The starting design was a 63-residue, three-helix minibinder against the chemotaxis protein CheW from a Clostridia bacterium. Every structure and effect described here was predicted, and none was measured.

Target sequence: MEQFVVFKLGQEEYGLDILKVQEIIRPFKPVKLPNSPDYVLGIIDLREEIIPIIDLKRFLNLGSLAETEETRIIVLKQNEHALGILVDEVEEVLRIDQQKITSSGDFEHNLNKEFIYGIAKVEGRLIVLLDLATVI

Starting binder: MEFDISNEAYLKKAYKEAEKFLEENGNATAEEYRAYLKSKGYSEREVRYMAVVFYLLFHLRRQ

The predicted pose of the binder on its target:
């Protein structure tokens, strides 16, 4: 049984392994990097840690994010690397039984399968579980 | 060395170092780049900054 941070991109729910999440913060303005891709928002200095920030929705080709009071940055960490992802809203931490997780091949999806760990159907909710290890 | 993540001149330097390194070393790892930067005498904070720029230039450009 694994725990996931559940968040929204638009009206759809996504999850990330809680063990990869360092913290969740309110957005503040990143320093923009000239000539970077449009999904790169820039970098921030968080307690002497220098963290790249991306617009996850743009990165996944799911449209544009309009910042609201519910917008959050999820700071992911793997080994010595950190990456902040901007999301529309963070909902909860959810325990999802491995038996409820199926491969993405069972559902039609426009996402690049490289980033999909699986799909969970929990109490009528469809949650796309992401694996961003190759991005970190 | 007025390291400041908003300093445009330092950002340009970071881009140039990353591009030069990639041209000379191909598919080098981020750890190899960090070691290279340390050998050039950059401070630990400068290495962290430049490694992030390298990461954005190399990894995210693949997407």
């Amino acid at each position: 049984m694994e725990q996931f941070v559940v968040f929204k991109l638009g009206q759809e729910e996504y999850g990330l392994d809680i063990l990869k999440v360092q913290e969740i913060i309110r957005p503040f303005k990143p320093v923009k990097l000239p000539n970077s891709p449009d999904y790169v928002l820039g970098i921030i200095d968080l307690r002497e840690e220098i963290i790249p920030i991306i617009d996850l929705k743009r990165f996944l080709n799911l449209g544009s994010l309009a910042e609201t009071e519910e917008t959050r940055i999820i700071v992911l960490k793997q080994n010595e690397h950190a990456l902040g992802i901007l999301v529309d809203e963070v909902e909860e931490v959810l325990r999802i039984d491995q038996q409820k997780i199926t491969s993405s091949g069972d559902f039609e999806h426009n996402l690049n399968k490289e980033f999909i760990y699986g799909i969970a159907k929990v109490e009528g909710r469809l949650i796309v579980l992401l694996d961003l290890a190759t991005v970190i | 060395m007025e390291f400041d993540i908003s300093n445009e001149a330092y950002l340009k330097k970071a881009y140039k170092e990353a591009e030069k390194f990639l041209e000379e070393n191909g598919n080098a790892t981020a750890e190899e780049y960090r070691a290279y930067l340390k050998s050039k005498g950059y401070s630990e904070r400068e290495v962290r900054y430049m490694a992030v720029v390298f990461y954005l230039l190399f990894h995210l450009r693949r997407q």

The binder's third helix laid Y49, V52, Y55 and L56 across a hydrophobic target surface including I43, I50, P52 and V135, while binder R45 formed a salt bridge with target D45. From the first helix, L11 and Y15 met the target loop around P34. Below, mutated residues are always the binder's, and their contact partners are the target's.

The first round changed R to K at position 34, a second-helix residue without a lasting contact. Predicted binding was essentially unchanged from the reference, meaning the best design so far. The lysine kept the charge and only grazed H81.

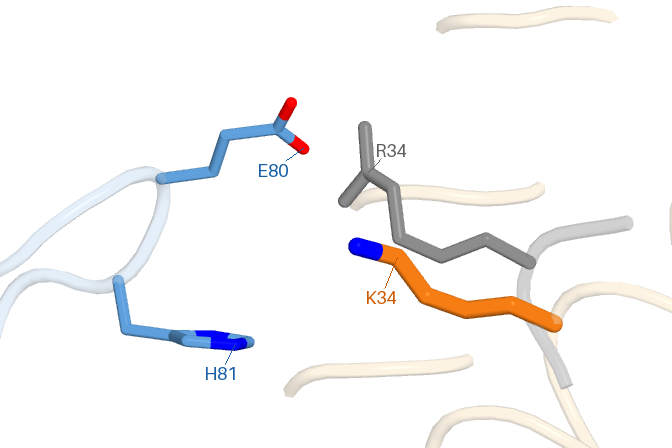
R to K at position 34 near E80 and H81, with the old side chain gray, the new one orange and target residues blue. In every panel, a dashed line is a polar contact in that particular model; the discussion ignores those that don't recur across predictions.

Round 2 combined E to K at position 31, V to F at 52, L to V at 56 and H to K at 59. E31 had sat near the like-charged E80, V52 and L56 around P52, and H59 marginally against T134. Computed binding stayed about level. The pose shifted, with F52 reaching L33 and V40, perhaps substituting for the lost leucine.

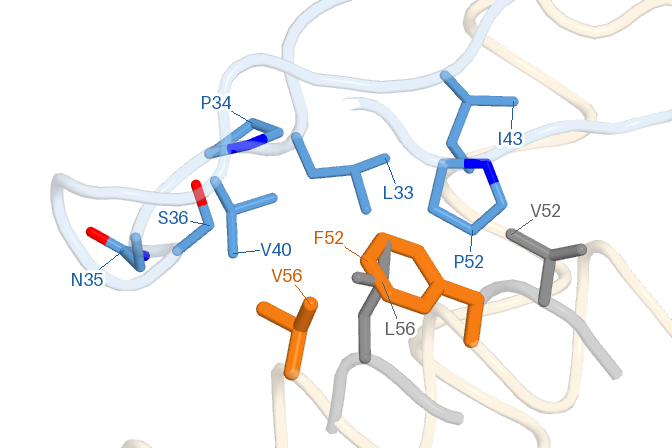
V to F at 52 and L to V at 56, with target L33, S36, V40 and P52.

Round 3 changed H to L at position 59, where histidine had brushed T134. Predicted binding improved, and this became the reference. L59 found no stable partner, but binder L57 and R61 gained packing on the target's L33 to P37 loop, suggesting an indirect benefit.

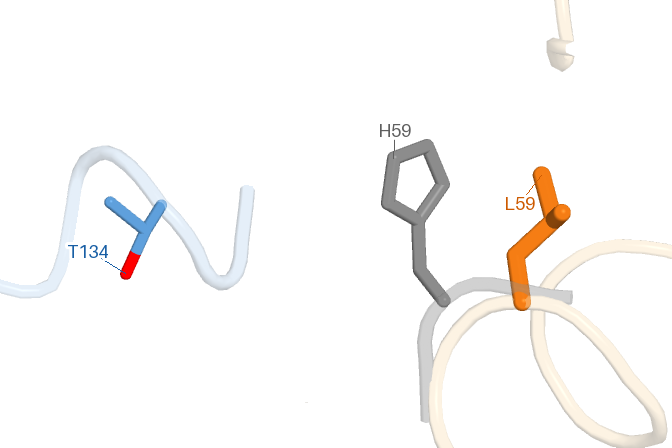
H to L at 59, beside target T134.

Round 4 paired Y to D at position 15 with L to K at 60. Y15 had hydrogen-bonded to the P34 backbone, and L60 had rested on Y39 and F59. The pair came out behind in the prediction. D15 bonded to N35 and K60 formed a salt bridge with D38, but the pose moved, and lost hydrophobic packing may have outweighed these gains.

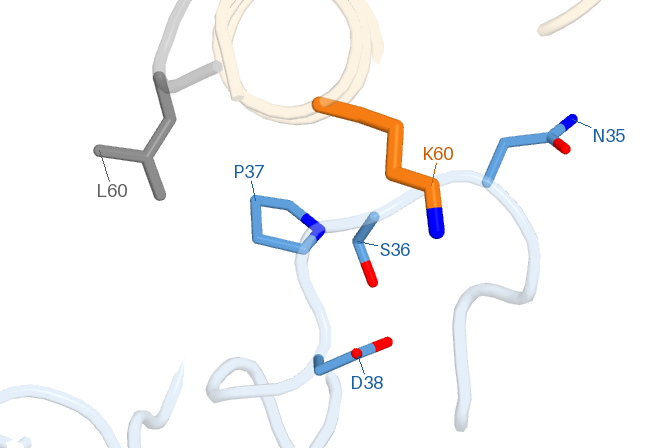
L to K at 60 near target N35 to D38, with the old binder laid onto the new pose.

In round 5, R to N at position 45 replaced the salt-bridge partner of D45 and E48. Computed binding went down. The variant could not be placed reliably; asparagine is probably too short to engage this acidic patch.

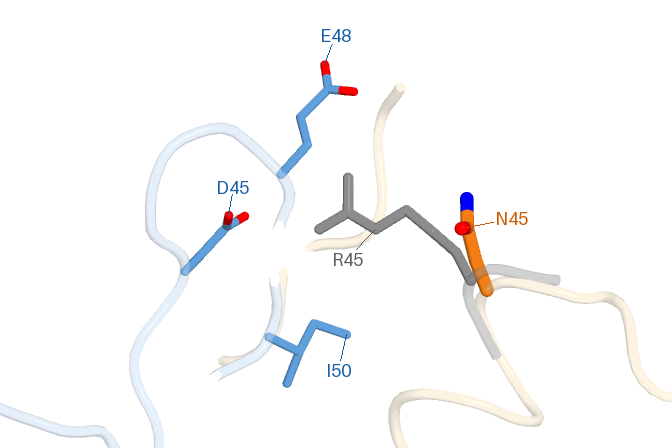
R to N at 45, with target D45, E48 and I50.

Round 6 made L to T at position 57 and R to F at 61. L57 had touched L33 and S36, while R61 had bonded to the N35 backbone and leaned on P37. Predicted binding was greatly reduced, and no dependable pose emerged. Either mutation could have loosened the hold on that loop.

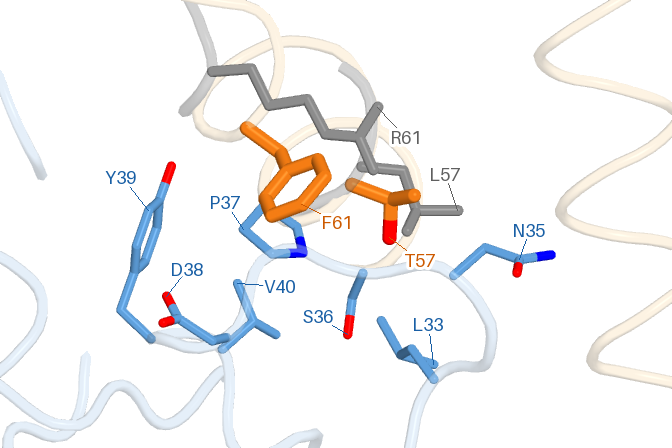
L to T at 57 and R to F at 61, laid onto the earlier pose near target L33, N35 and P37.

Round 7 tried R to Y at position 45, again replacing the partner of D45 and E48. The prediction was about even, so arginine stayed. Tyrosine hydrogen-bonded to D45 and lay against E48 and I50, suggesting that reach and packing can stand in for charge.

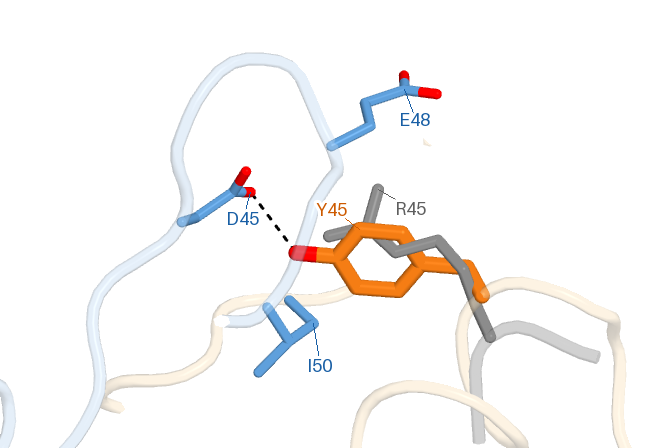
R to Y at 45, with target D45, E48 and I50.

Round 8 changed L to A at position 11, which had rested on P34. Computed binding went up, and the mutation was kept. Alanine hardly reached the loop, but binder Y15, Y49 and V53 gained packing on N35, I43 and L33, respectively. Less bulk may have let the helices settle.

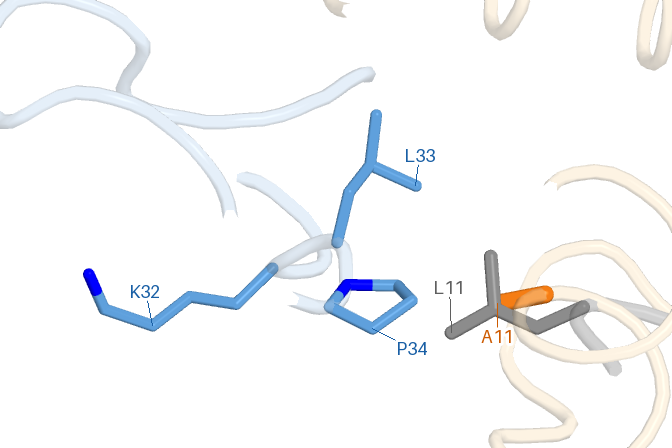
L to A at 11, beside target K32, L33 and P34.

Round 9 combined K to E at position 12, R to K at 34, V to A at 52 and R to A at 62. K12 had touched P34, R34 had grazed H81, V52 had covered I43, I50 and P52, and R62's partners had included D38, Y39 and F59. Predicted binding barely moved. A62 lost those partners, possibly offset by new contacts from binder L56 and R61.

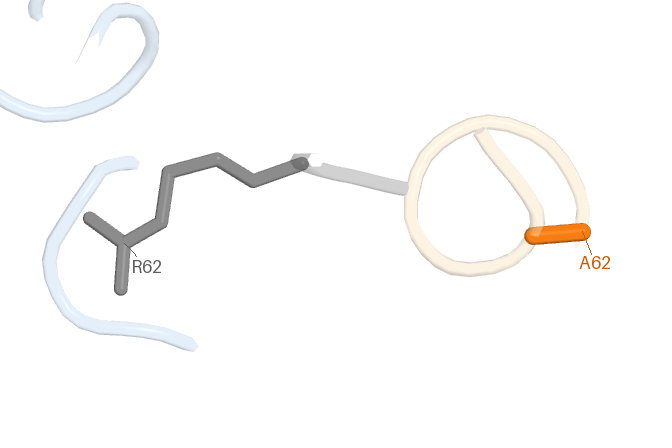
R to A at 62, with the old binder laid onto the new pose and no target residue near enough to draw.

Round 10 brought S to E at position 6, E to P at 8, Y to Q at 15 and A to V at 30. Only Y15 had made substantial contact, with P34 and N35. The set came out ahead in the prediction and was carried forward. V30 now met H81, and binder R45 regained its salt bridge with E48, though no single mutation can be credited.

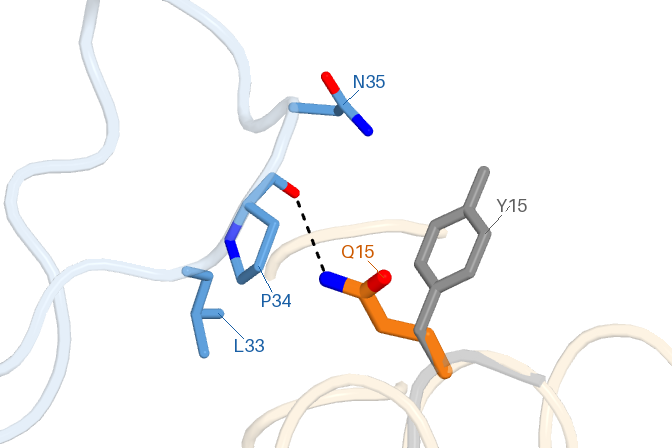
Y to Q at 15, beside target L33, P34 and N35.

Round 11 made R to M at position 45, the partner of D45 and E48, and V to K at 52, which lay on I43 and P52. Computed binding went down sharply, leaving no trustworthy pose. Lost salt bridges and a charge facing hydrophobic residues are both plausible causes.

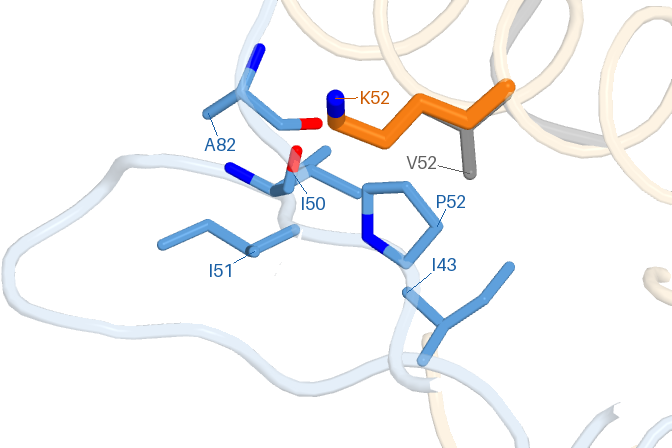
V to K at 52, laid onto the earlier pose near target I43, I50 and P52.

Round 12 changed L to E at position 60 and R to L at 62, both previously against Y39 and F59. Predicted binding improved, giving a new reference. E60 lay on P37 and L62 on V135, while binder R34 and R48 gained hydrogen bonds to the target backbone. The gain may reflect this wider rearrangement.

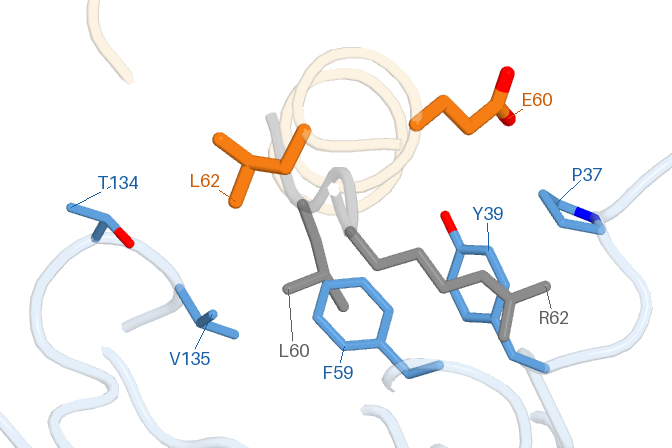
L to E at 60 and R to L at 62 near target P37, Y39, F59 and V135, with the old binder laid onto the new pose.

Round 13 tested V to A at position 52 alone, where valine touched I50 and P52. Computed binding held roughly steady, and the reference stood. Alanine still reached P52, so a small nonpolar group apparently sufficed.

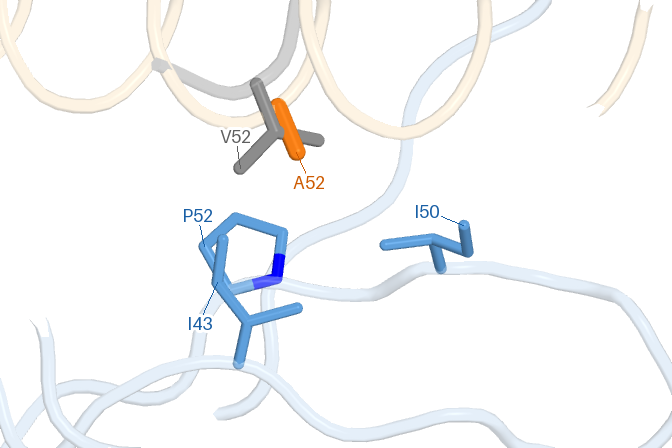
V to A at 52, with target I43, I50 and P52.

Round 14 repeated R to K at position 34, whose arginine now bonded to the E80 backbone. The prediction showed little difference. Lysine only skimmed E80, implying that the bond contributed little.

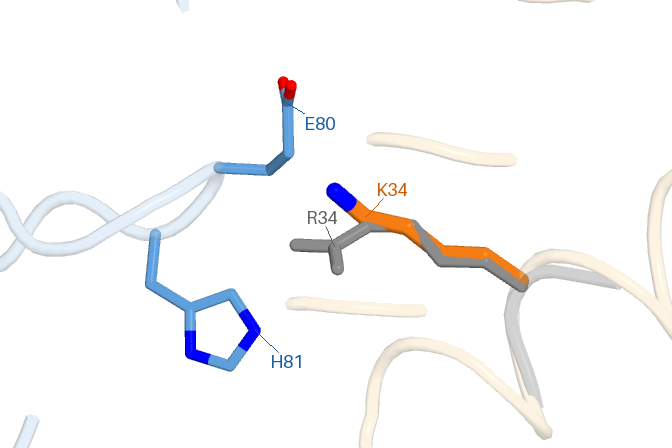
R to K at 34, near target E80 and H81.

Round 15 combined P to G at position 8, Q to F at 15, S to P at 43 and Y to M at 55. P8 and S43 had made little or no contact, while Q15 and Y55 had bonded to the backbones of P34 and V135, respectively. Predicted binding was reduced. M55 sat against P52 and L83, but both hydrogen bonds were gone; altered backbone flexibility may also have mattered.

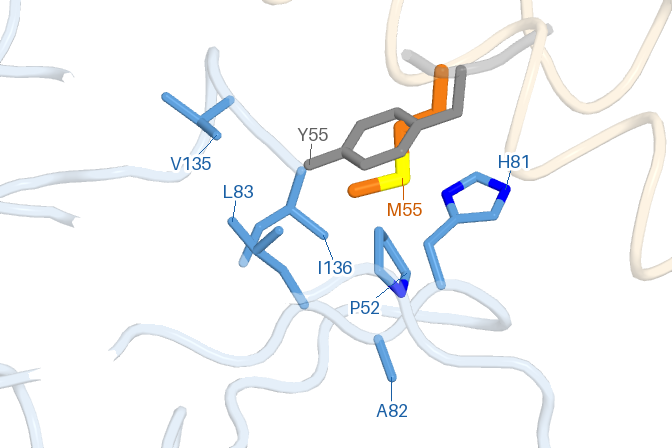
Y to M at 55, with target P52, L83 and V135.

Round 16 made V to A at position 52, Y to I at 55, F to L at 58 and L to R at 62. V52 and Y55 had shared P52, Y55 and L62 had touched V135, and F58 had lacked a regular partner. Computed binding went up, and all four were kept. I55 nestled against P52, H81 and I136, while R62 formed a salt bridge with E114 and lay along F115 and V135. Since alanine at 52 had been neutral alone, the gain probably involved the other mutations.

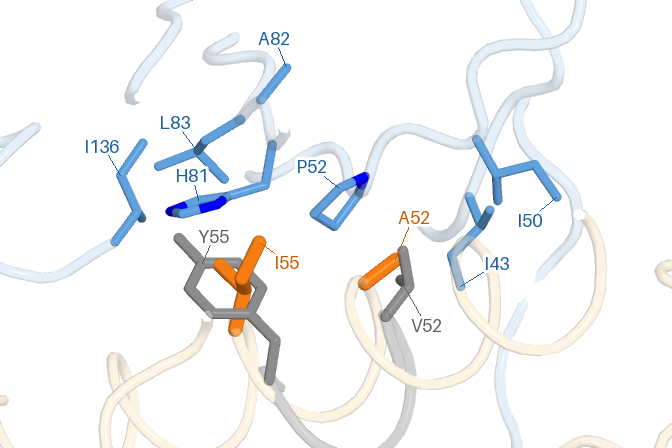
Y to I at 55 and V to A at 52, with target I50, P52, H81 and I136.

Round 17 changed Y to V at position 49, which covered I43 and I50, and I to N at 55, which met P52, H81 and I136. The variant came out far behind in the prediction. V49 retained only I50 and N55 made glancing contacts, so the central hydrophobic patch was probably left poorly covered.

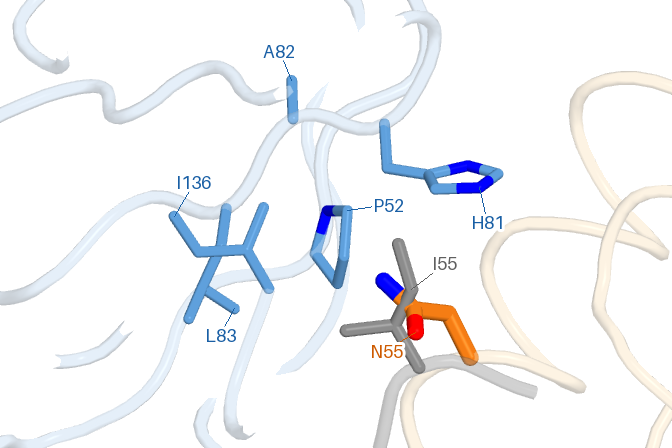
I to N at 55, with target P52, H81, A82 and I136.

Round 18 changed A to M at position 11, which sat against P34. Predicted binding dropped steeply. Methionine touched everything from V31 to P34, so the contacts alone do not explain the loss. Like leucine earlier, it may have crowded the loop.

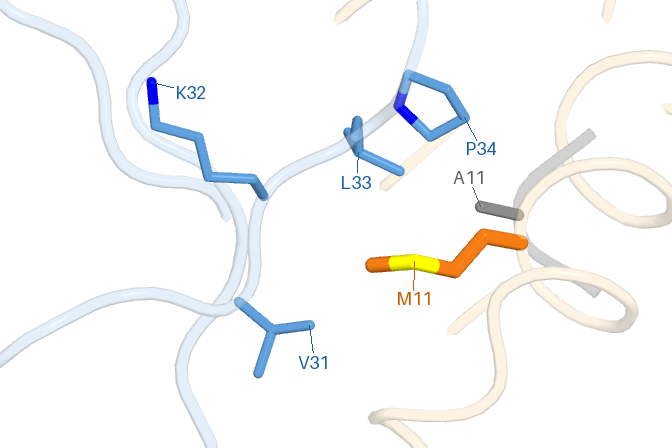
A to M at 11, beside target V31 to P34.

The best design was that of round 16, which also carried the changes from rounds 3, 8 and 10 and E60 from round 12, with position 62 back to arginine. It came out far ahead of the start in the prediction, with a confidently modelled interface.

Final binder: MEFDIENPAYAKKAQKEAEKFLEENGNATVEEYRAYLKSKGYSEREVRYMAAVFILLLLERRQ

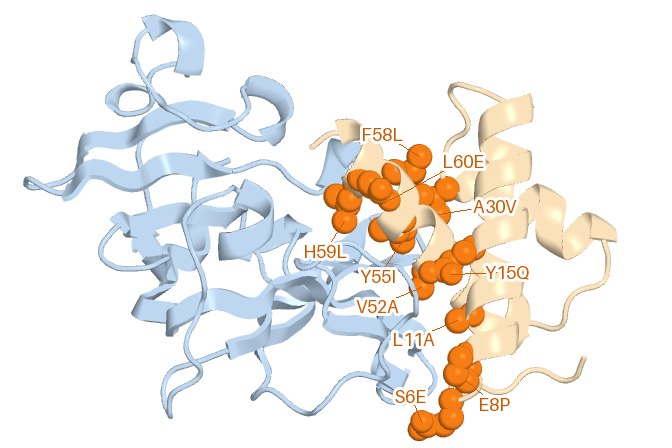
The final complex, with the target pale blue, the binder pale orange and side chains that differ from the start as orange spheres.

The predictions favored a binder whose third helix covered the target's I43, I50, P52 and V135 surface with largely nonpolar side chains: tyrosine at 49, alanine or valine at 52, isoleucine at 55, and leucine at 56 and 59. Around that core, they favored a long hydrogen-bonding residue at 45, arginine or tyrosine, facing target D45, and a small one at 11 beside target P34. Binder V30 against target H81 and binder R62 against target E114 belonged to favorable combinations, although neither was tested alone. The clearest things to avoid were bulk at 11 and a short polar residue at 45. Combined mutations also cautioned against lysine at 52, asparagine at 55 with a smaller residue at 49, and replacing binder L57 and R61 together.